Single changes to a nanobody against the divalent-cation tolerance protein CutA

The target was CutA from Alphaproteobacteria, possibly a single domain of the protein, and the binder was a 113-residue nanobody (VHH).

Target sequence: MRKKDNSYILVYVTTDSEIEAIKLTKLVLNNKLAACSNIINGSKSFYWWNNEINESKECIIFFKTNLKNEEKLIEKVIKNHSYDNPCVISIPILKGNETFLSWIDKETKLN

Starting design: EVQLVESGGGVVQPGGSLRLSCVASRIIVSKRAMAWYRQTPGNQRDWLATIKSNGKLLYADSVKGRFTVSRDNAKNTVYLQMNSLRPEDTALYYCRDRRGGYWGQGTLVTVSS

Modelled complex:
């Protein structure tokens, strides 16, 4: 997947609680690193841990932002995430309505 | 098999303090993110505090400034110091490594006059 200078992205994050997801959302939005987030509660997660497949419930966060904020957003979330190795990954937005994408740029300007 | 045993709960008056302990076996608490949760009847377990393997501390807003997570590596134990306790802190308290799969029985904290 190629990145463009004016590209837009989703940043996908998982947490083990809605409380943490809200805390990370407020942190990211207050620092103008994303325009908005969606929190999806009740995700069923499966992963290897201690040589077993573990199951847990997690929350998913989707941050909507532009590419120029990608690295700062990822770094801020990792620093403040309660997992030692959290999932914080970028998903490119190939196309979207221009007024919404312009709104992302407007809401991520620092002043 | 990893085991985490919580203790130190009890009955305390509002404004009081308690220190919870979590003794671990078959994991090294200093090499993992360790966390405290609480649960009231009919609700999901709520995350409260984490001590990461690098020593960084994270707290839920509801307990920040009142609760302190720490660890004693020699005893392979994680602690939750709870100060300025309120009736809404009444819950069953659990510790867990952040990615572990099992919940123990927890330790009950009751805050009432």
């Amino acid at each position: 997947m190629r990145k463009k200078d004016n590209s837009y992205i989703l940043v996908y994050v998982t947490t083990d609680s809605e409380i943490e997801a809200i805390k990370l959302t407020k942190l990211v939005l207050n620092n103008k690193l994303a325009a908005c987030s969606n929190i999806i509660n009740g995700s069923k997660s499966f992963y290897w841990w201690n040589n077993e497949i573990n199951e847990s419930k997690e929350c998913i966060i989707f941050f909507k932002t532009n590419l120029k904020n990608e690295e700062k957003l990822i770094e801020k979330v990792i620093k403040n995430h309660s997992y030692d190795n959290p999932c914080v990954i970028s998903i490119p937005i190939l196309k979207g309505n221009e007024t919404f994408l312009s709104w992302i740029d407007k809401e991520t300007k620092l002043n | 098999e990893v085991q985490l045993v919580e203790s130190g709960g009890g009955v305390v008056q509002p404004g009081g303090s308690l220190r919870l302990s979590c003794v671990a076996s078959r994991i090294i608490v200093s090499k993992r993110a360790m966390a405290w949760y609480r649960q009231t009847p009919g609700n999901q377990r709520d995350w409260l505090a984490t001590i990461k393997s690098n020593g960084k501390l994270l707290y839920a807003d509801s307990v920040k400034g009142r609760f302190t997570v720490s660890r004693d590596n020699a005893k392979n134990t994680v602690y939750l110091q709870m100060n300025s306790l309120r009736p809404e802190d009444t819950a069953l308290y659990y510790c867990r490594d952040r990615r572990g799969g099992y919940w123990g029985q927890g330790t009950l904290v009751t805050v009432s006059s």

Residues are numbered sequentially along each chain, without an antibody numbering scheme. All structures and outcomes here are model-based predictions, untested by experiment.

The starting design sat with CDR2 along the target's Lys79 to Asp84, where a helix runs into a loop. The binder's Ala33 and Ser53 hydrogen-bonded to Asp84, and its framework residues Tyr37, Asp46 and Trp47 faced the target's Asp16, Ile19 and Glu20. CDR3 reached strands carrying the target's Tyr47, Trp49, Asn54 and Glu58, and the loop's arginines paired with acidic side chains. Each mutant was made from, and compared with, the best design so far, called the incumbent.

Mutant 1. Consider Y59F, which was predicted to leave binding about where it was. The binder's Tyr59, in CDR2, only grazed the target's helical Lys23. Phe59 kept the ring without the hydroxyl and formed a hydrogen bond to Lys23 through its backbone. The hydroxyl therefore seemed dispensable, but the new bond brought no evident benefit, and the starting design remained the incumbent.

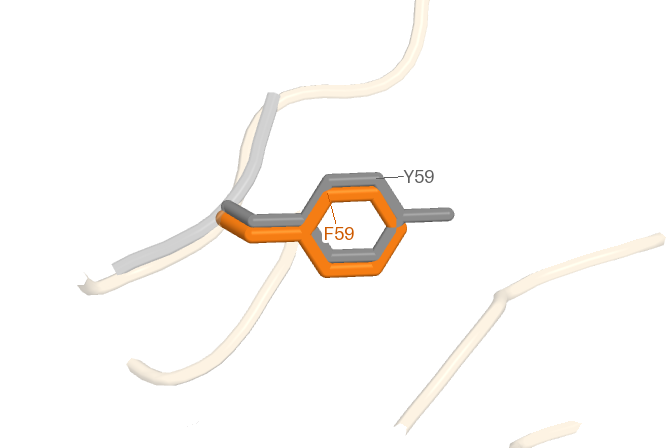
Y59F, with no target residue near enough to draw; close-ups show the old side chain in gray, the new one in orange and target residues in blue. Each close-up shows one of several predicted models, with close polar atoms joined by dashes; the text follows the consensus of the predictions, so the two can differ.

Mutant 2. Introduced into this binder, K52P was a large setback for predicted binding. Lys52, in CDR2, had hydrogen-bonded to the backbone of the target's His81, whereas the proline mutant could not be placed reliably. Proline has no hydrogen-bond donor and restricts the backbone, so it may have both removed that link and distorted the loop. It was dropped.

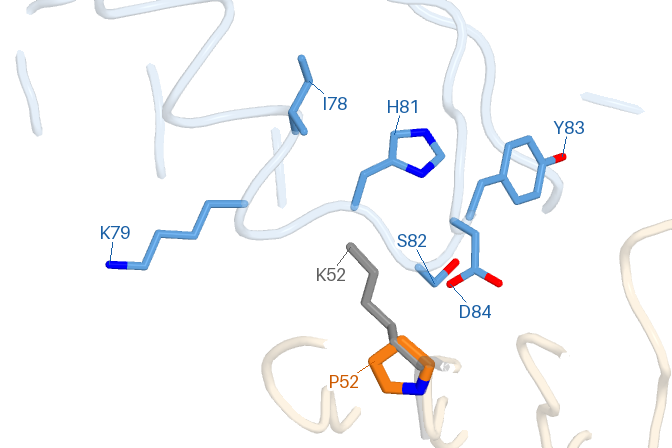
K52P laid onto the incumbent's pose, with the target's Ile78, Lys79 and His81 to Asp84.

Mutant 3. With Y59L in place, the target was predicted to be engaged less well than by the incumbent. The model gave no dependable arrangement of the complex, and Tyr59's faint contact with the target's Lys23 hardly explained that. Since phenylalanine had been tolerated, the aromatic ring may support the nanobody's own structure near CDR2. Tyr59 stayed.

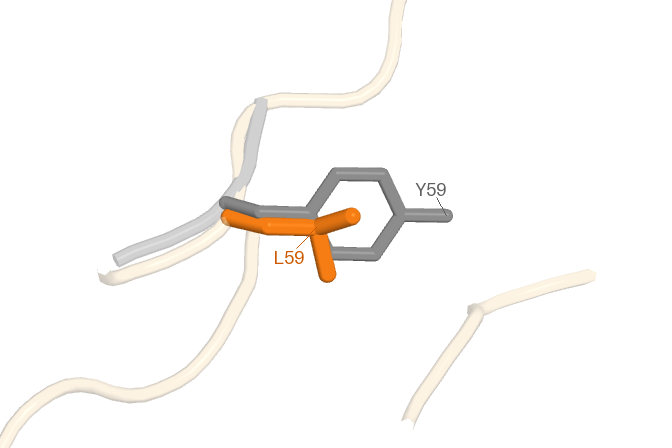
Y59L, with no target residue close enough to be drawn.

Mutant 4. The predicted outcome of R99E was essentially no difference in engagement. Arg99, in CDR3, had rested against the target's Trp49 and Tyr83, formed a salt bridge with Glu58 and bonded to Tyr47 through its backbone. Glu99 kept only the Trp49 contact and brought its negative charge near the target's Asp84, while the binder's Arg98 settled against Asp16. A positive charge at 99 was apparently not essential, but the change was not kept.

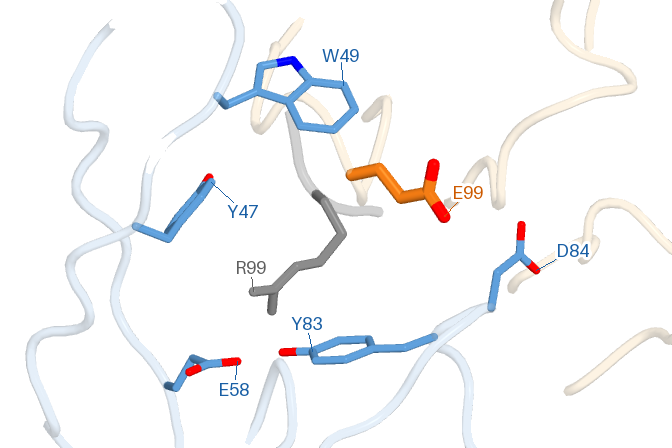
R99E, with the target's Tyr47, Trp49, Glu58, Tyr83 and Asp84.

Mutant 5. Variant R99Q had lower predicted affinity than the incumbent. Its placement was uncertain, leaving no contacts to compare with those of Arg99. Losing the salt bridge to the target's Glu58 was an insufficient explanation, because glutamate had lost it too without penalty. The difference went unexplained, and Arg99 was retained.

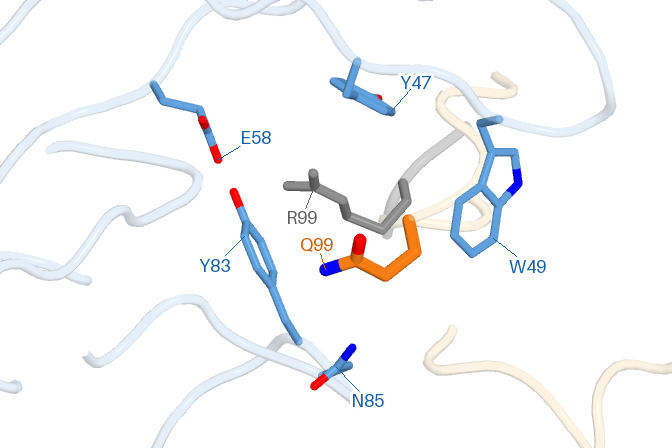
R99Q, with the target's Tyr47, Trp49, Glu58, Tyr83 and Asn85.

Mutant 6. K52S was evaluated, and the predicted verdict was a loss. No trustworthy pose emerged. Serine can donate a hydrogen bond, but it was probably too short to reach the backbone of the target's His81 as lysine had. The incumbent stood.

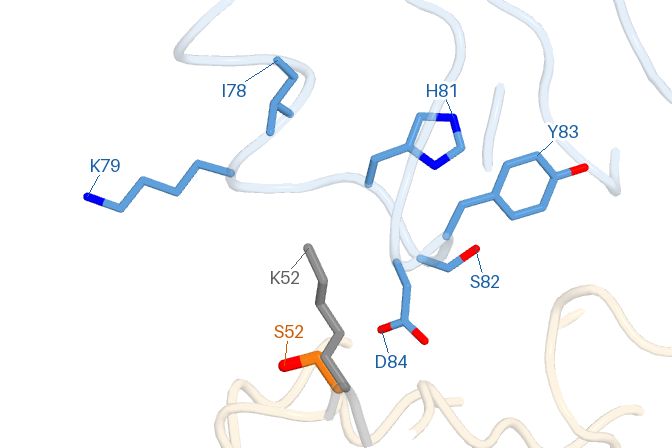
K52S, with the target's Ile78, Lys79 and His81 to Asp84.

Mutant 7. Consider G100R, which made little difference to predicted binding. Gly100, in CDR3, had only brushed the target's Tyr47, Trp49 and Asn54. Arg100 lay against Trp49, whose broad indole ring offers a surface for long side chains. There was evidently room here, but this contact brought no net gain and the change was set aside.

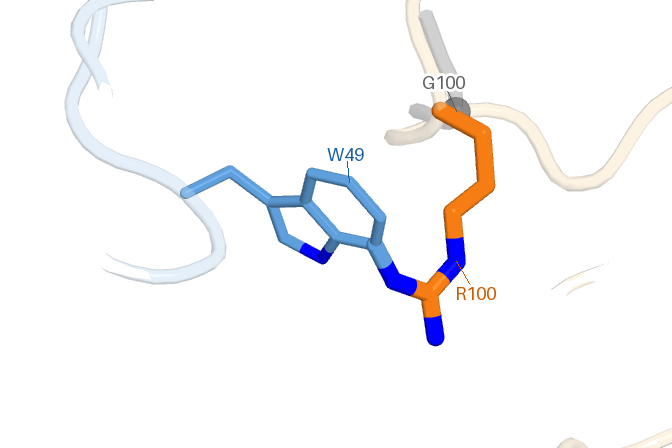
G100R, with the target's Trp49.

Mutant 8. Introduced at the same position, G100Q was an improvement for predicted binding. Gln100 rested on the target's Trp49, which glycine had scarcely reached. Arginine had done likewise, so the contacts alone did not separate them. Possibly the shorter, neutral glutamine covered the ring without adding charge to a loop already rich in arginine. This mutant became the incumbent.

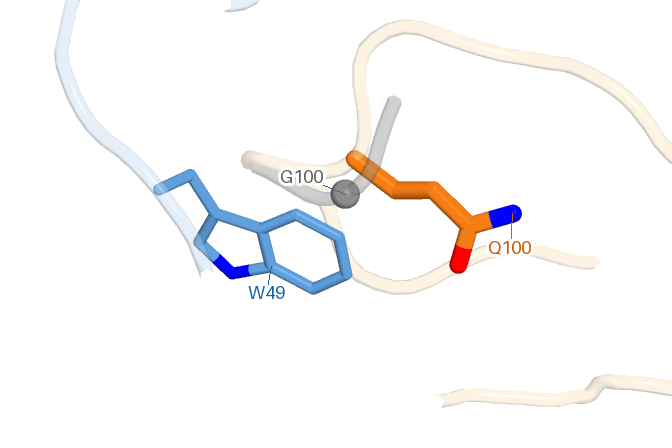
G100Q, with the target's Trp49.

Mutant 9. With R98N in place, predicted engagement was worse than for the incumbent. Arg98, in CDR3, had formed salt bridges with the target's Asp16 and Glu20, hydrogen-bonded to Ser82 and lain against Tyr83. The mutant had no reliable pose. Short, uncharged asparagine presumably could not replace arginine's reach into these acidic surroundings, and it was discarded.

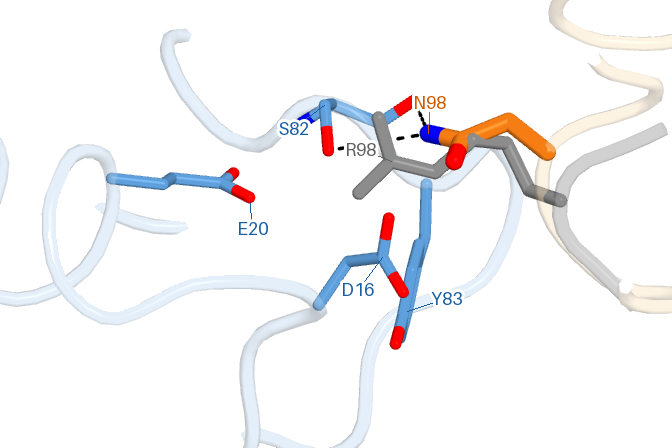
R98N, with the target's Asp16, Glu20, Ser82 and Tyr83.

Mutant 10. The outcome of Y59K was a large predicted loss of engagement. The model could not settle on a placement. Like leucine, lysine removed the ring that phenylalanine had preserved, and it may also have been repelled by the target's Lys23, which Tyr59 had only skimmed. Tyrosine was kept.

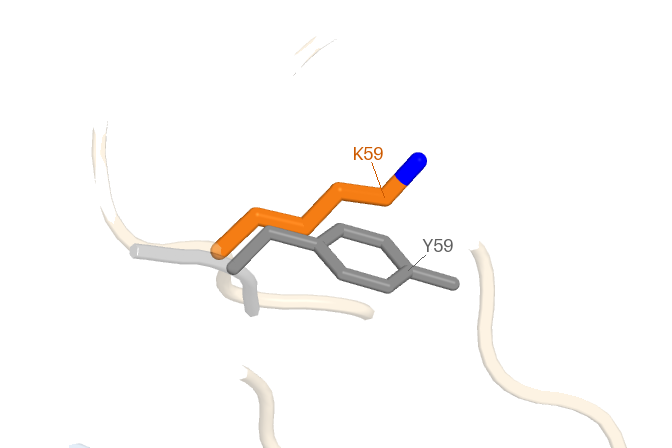
Y59K, with no target residue within drawing distance.

Mutant 11. Variant T50Y had far lower predicted affinity than the incumbent. The binder's Thr50, in CDR2, had sat against the target's Ser82, and no credible complex was obtained with tyrosine. A large ring probably did not fit where a compact side chain met the target's loop. The change was rejected.

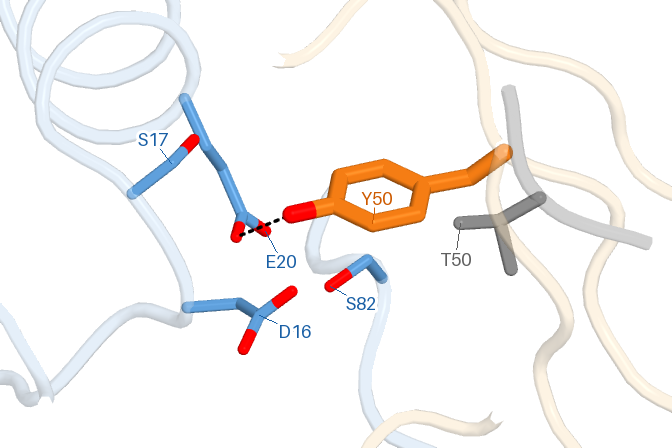
T50Y, with the target's Asp16, Ser17, Glu20 and Ser82.

Mutant 12. K52P was evaluated again, now alongside Gln100, and the predicted verdict was a large loss. In this incumbent, Lys52 hydrogen-bonded to the backbone of the target's Tyr83 as well as His81. Proline could supply neither bond, and the pose was again unresolved. Lys52 stayed.

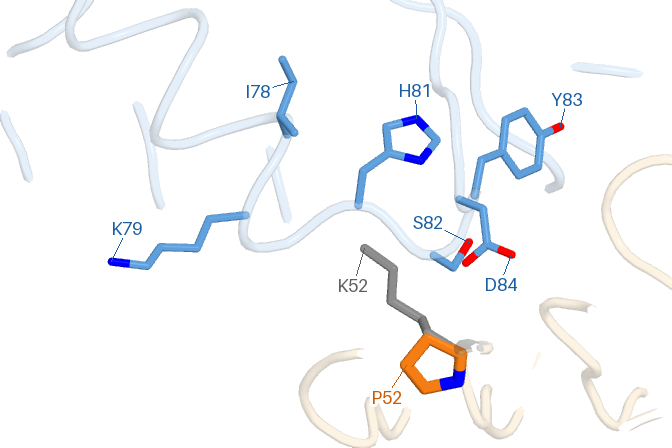
K52P laid onto the pose of the Gln100 incumbent, with the target's Ile78, Lys79 and His81 to Asp84.

Mutant 13. Consider K52L, which was predicted to weaken binding greatly and was not kept. Its position on the target was indeterminate. Leucine offers hydrocarbon bulk but no donor for the backbone of the target's His81 and Tyr83. Together with proline and serine, it suggested that position 52 needed both length and a hydrogen-bonding tip.

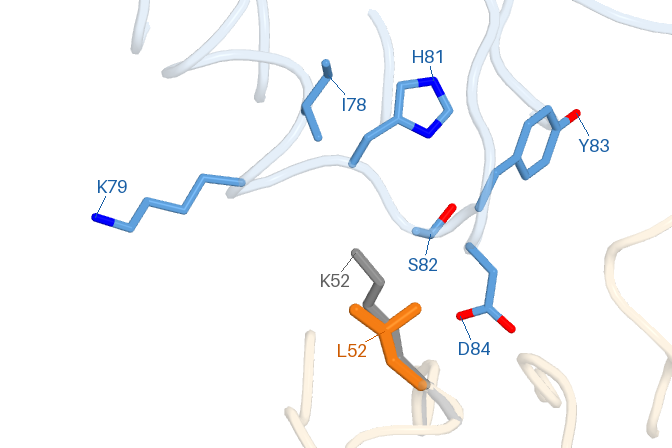
K52L laid onto the incumbent's pose, with the target's Ile78, Lys79 and His81 to Asp84.

Mutant 14. Introduced into CDR1, A33R was a severe setback for predicted binding. The binder's Ala33 had bonded through its backbone to the target's Asp84, and the mutant gave no dependable pose. Although arginine might seem a natural partner for aspartate, a backbone bond requires close approach, which its bulk probably prevented. Alanine was retained.

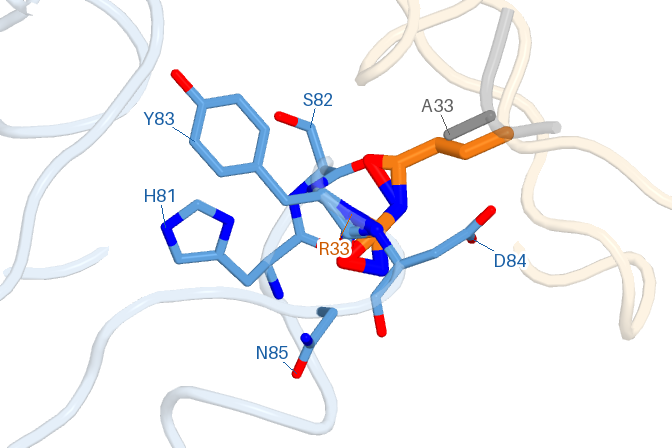
A33R, with the target's His81 to Asn85.

Mutant 15. With L58T in place, the target was predicted to be engaged far less well. The binder's Leu58, in CDR2, had covered the target's Asn80, His81 and Ser82 at the end of a helix. The mutant could not be positioned with any assurance. Threonine, smaller and more polar, may have offered too little nonpolar surface, and the incumbent stood.

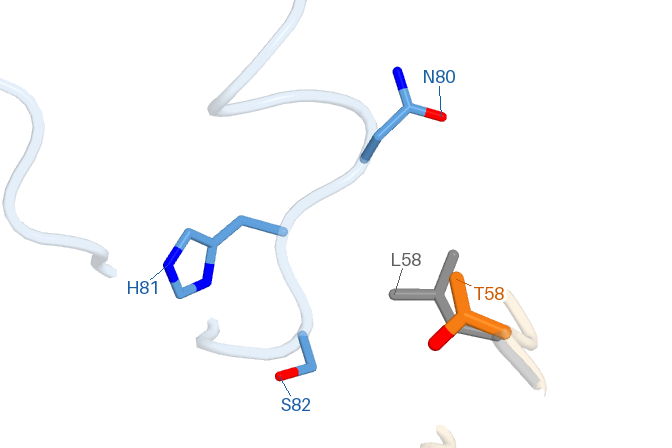
L58T laid onto the incumbent's pose, with the target's Asn80, His81 and Ser82.

Mutant 16. The outcome of L58I was a large predicted improvement in engagement. Of leucine's partners on the target, Ile58 touched only Asn80. Meanwhile the binder's Lys52 came to rest against Ser82, and its Arg96 lost a salt bridge that it had been making with Asp16. The contacts did not readily explain so large a gain. Isoleucine may have seated CDR2 better, although branching near the backbone could not be the whole reason, since threonine shares it. The design with Ile58 and Gln100 became the incumbent.

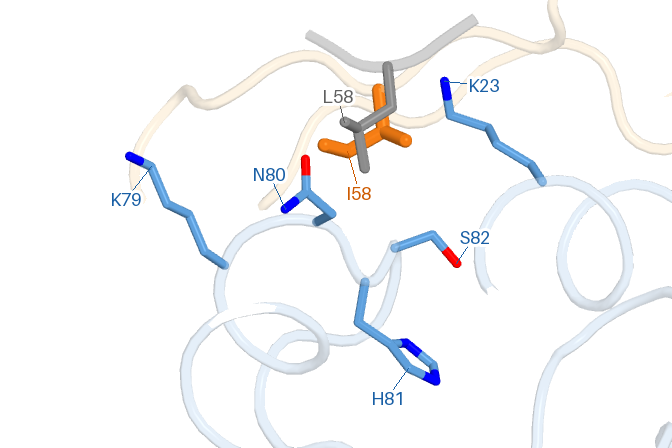
L58I, with the target's Lys23 and Lys79 to Ser82.

Mutant 17. Variant R98N, remade on this incumbent, had far lower predicted affinity. By now Arg98 paired with the target's Glu58 and lay against Tyr83. Asn98 kept the Tyr83 contact and bonded to the backbone of Ser82, but gave up the salt bridge.

Elsewhere, the binder's Lys52 gained a bond to the backbone of the target's Ile78, Lys56 met Lys79, and Arg96 regained Asp16. The binder's Val2 lost its contact with Trp49, and Gly101 its backbone bond to Asn54. The new contacts apparently could not make up for the missing charge pair and the looser hold on the strands. Arg98 stayed.

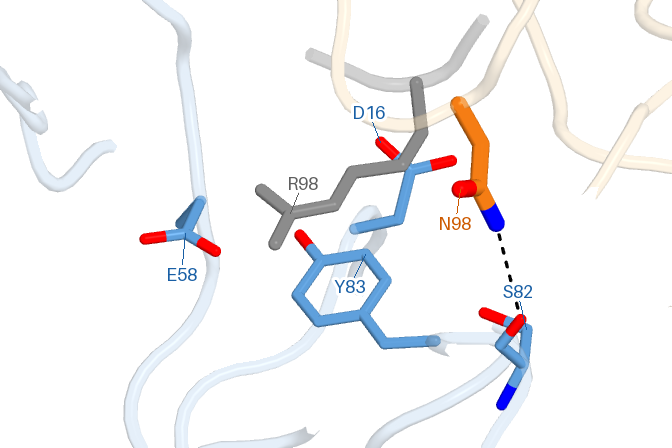
R98N, with the target's Asp16, Glu58, Ser82 and Tyr83.

Mutant 18. R32N was evaluated, and the predicted verdict was a gain. Arg32, in CDR1, had leaned on the target's Trp49 in the starting design, but in the incumbent it only grazed Trp49 and Asp84. Asn32 retained a faint contact with Asp84, and the binder's Asp97 lost its hydrogen bond to Trp49. No new contact accounted for the gain, though shedding a long, little-used side chain may have helped. The change was kept.

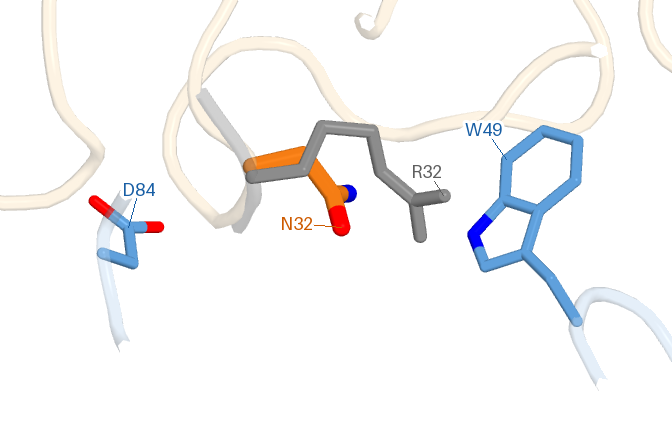
R32N, with the target's Trp49 and Asp84.

The best design overall carried R32N, L58I and G100Q. It was predicted to bind far better than the starting design, and its interface was modelled with confidence.

Final design: EVQLVESGGGVVQPGGSLRLSCVASRIIVSKNAMAWYRQTPGNQRDWLATIKSNGKLIYADSVKGRFTVSRDNAKNTVYLQMNSLRPEDTALYYCRDRRQGYWGQGTLVTVSS

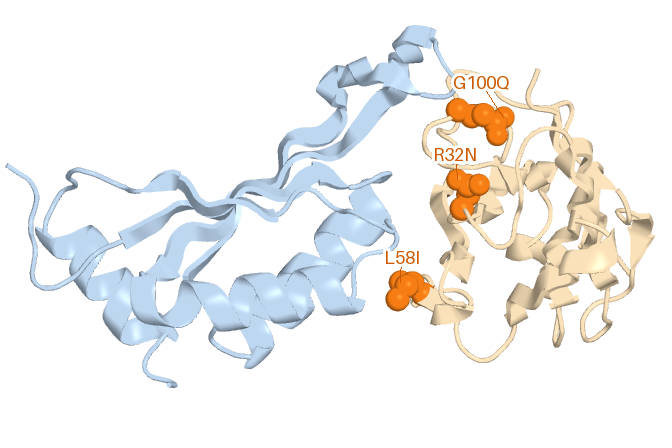
The whole final complex, with the target in pale blue, the binder in pale orange and the side chains that differ from the start as orange spheres.

On this target, the predictions favored a close fit to the stretch from Lys79 to Asp84. That meant a long donor, lysine, at binder position 52 for the backbone of His81 and Tyr83, compact residues at 33 and 50, and isoleucine at 58 against Asn80. Ser53 held Asp84 throughout the comparison of first and final designs, and the framework's Tyr37, Asp46 and Trp47 still covered the target's Asp16, Ile19 and Glu20, though none of these binder positions was varied.

On the strands, the predictions favored a well-covered Trp49, which ended up surrounded by the binder's Val2, Ile27, Asp97, Arg99 and Gln100. Glutamine was preferred to glycine or arginine at 100, and arginine to asparagine at 98, where it could reach the target's acidic side chains. Position 99 accepted arginine or glutamate, and asparagine outdid arginine at 32.

The changes to avoid, according to the predictions, were bulky residues at 33 or 50, proline, serine or leucine at 52, threonine at 58, asparagine at 98, glutamine at 99, and loss of the aromatic ring at 59.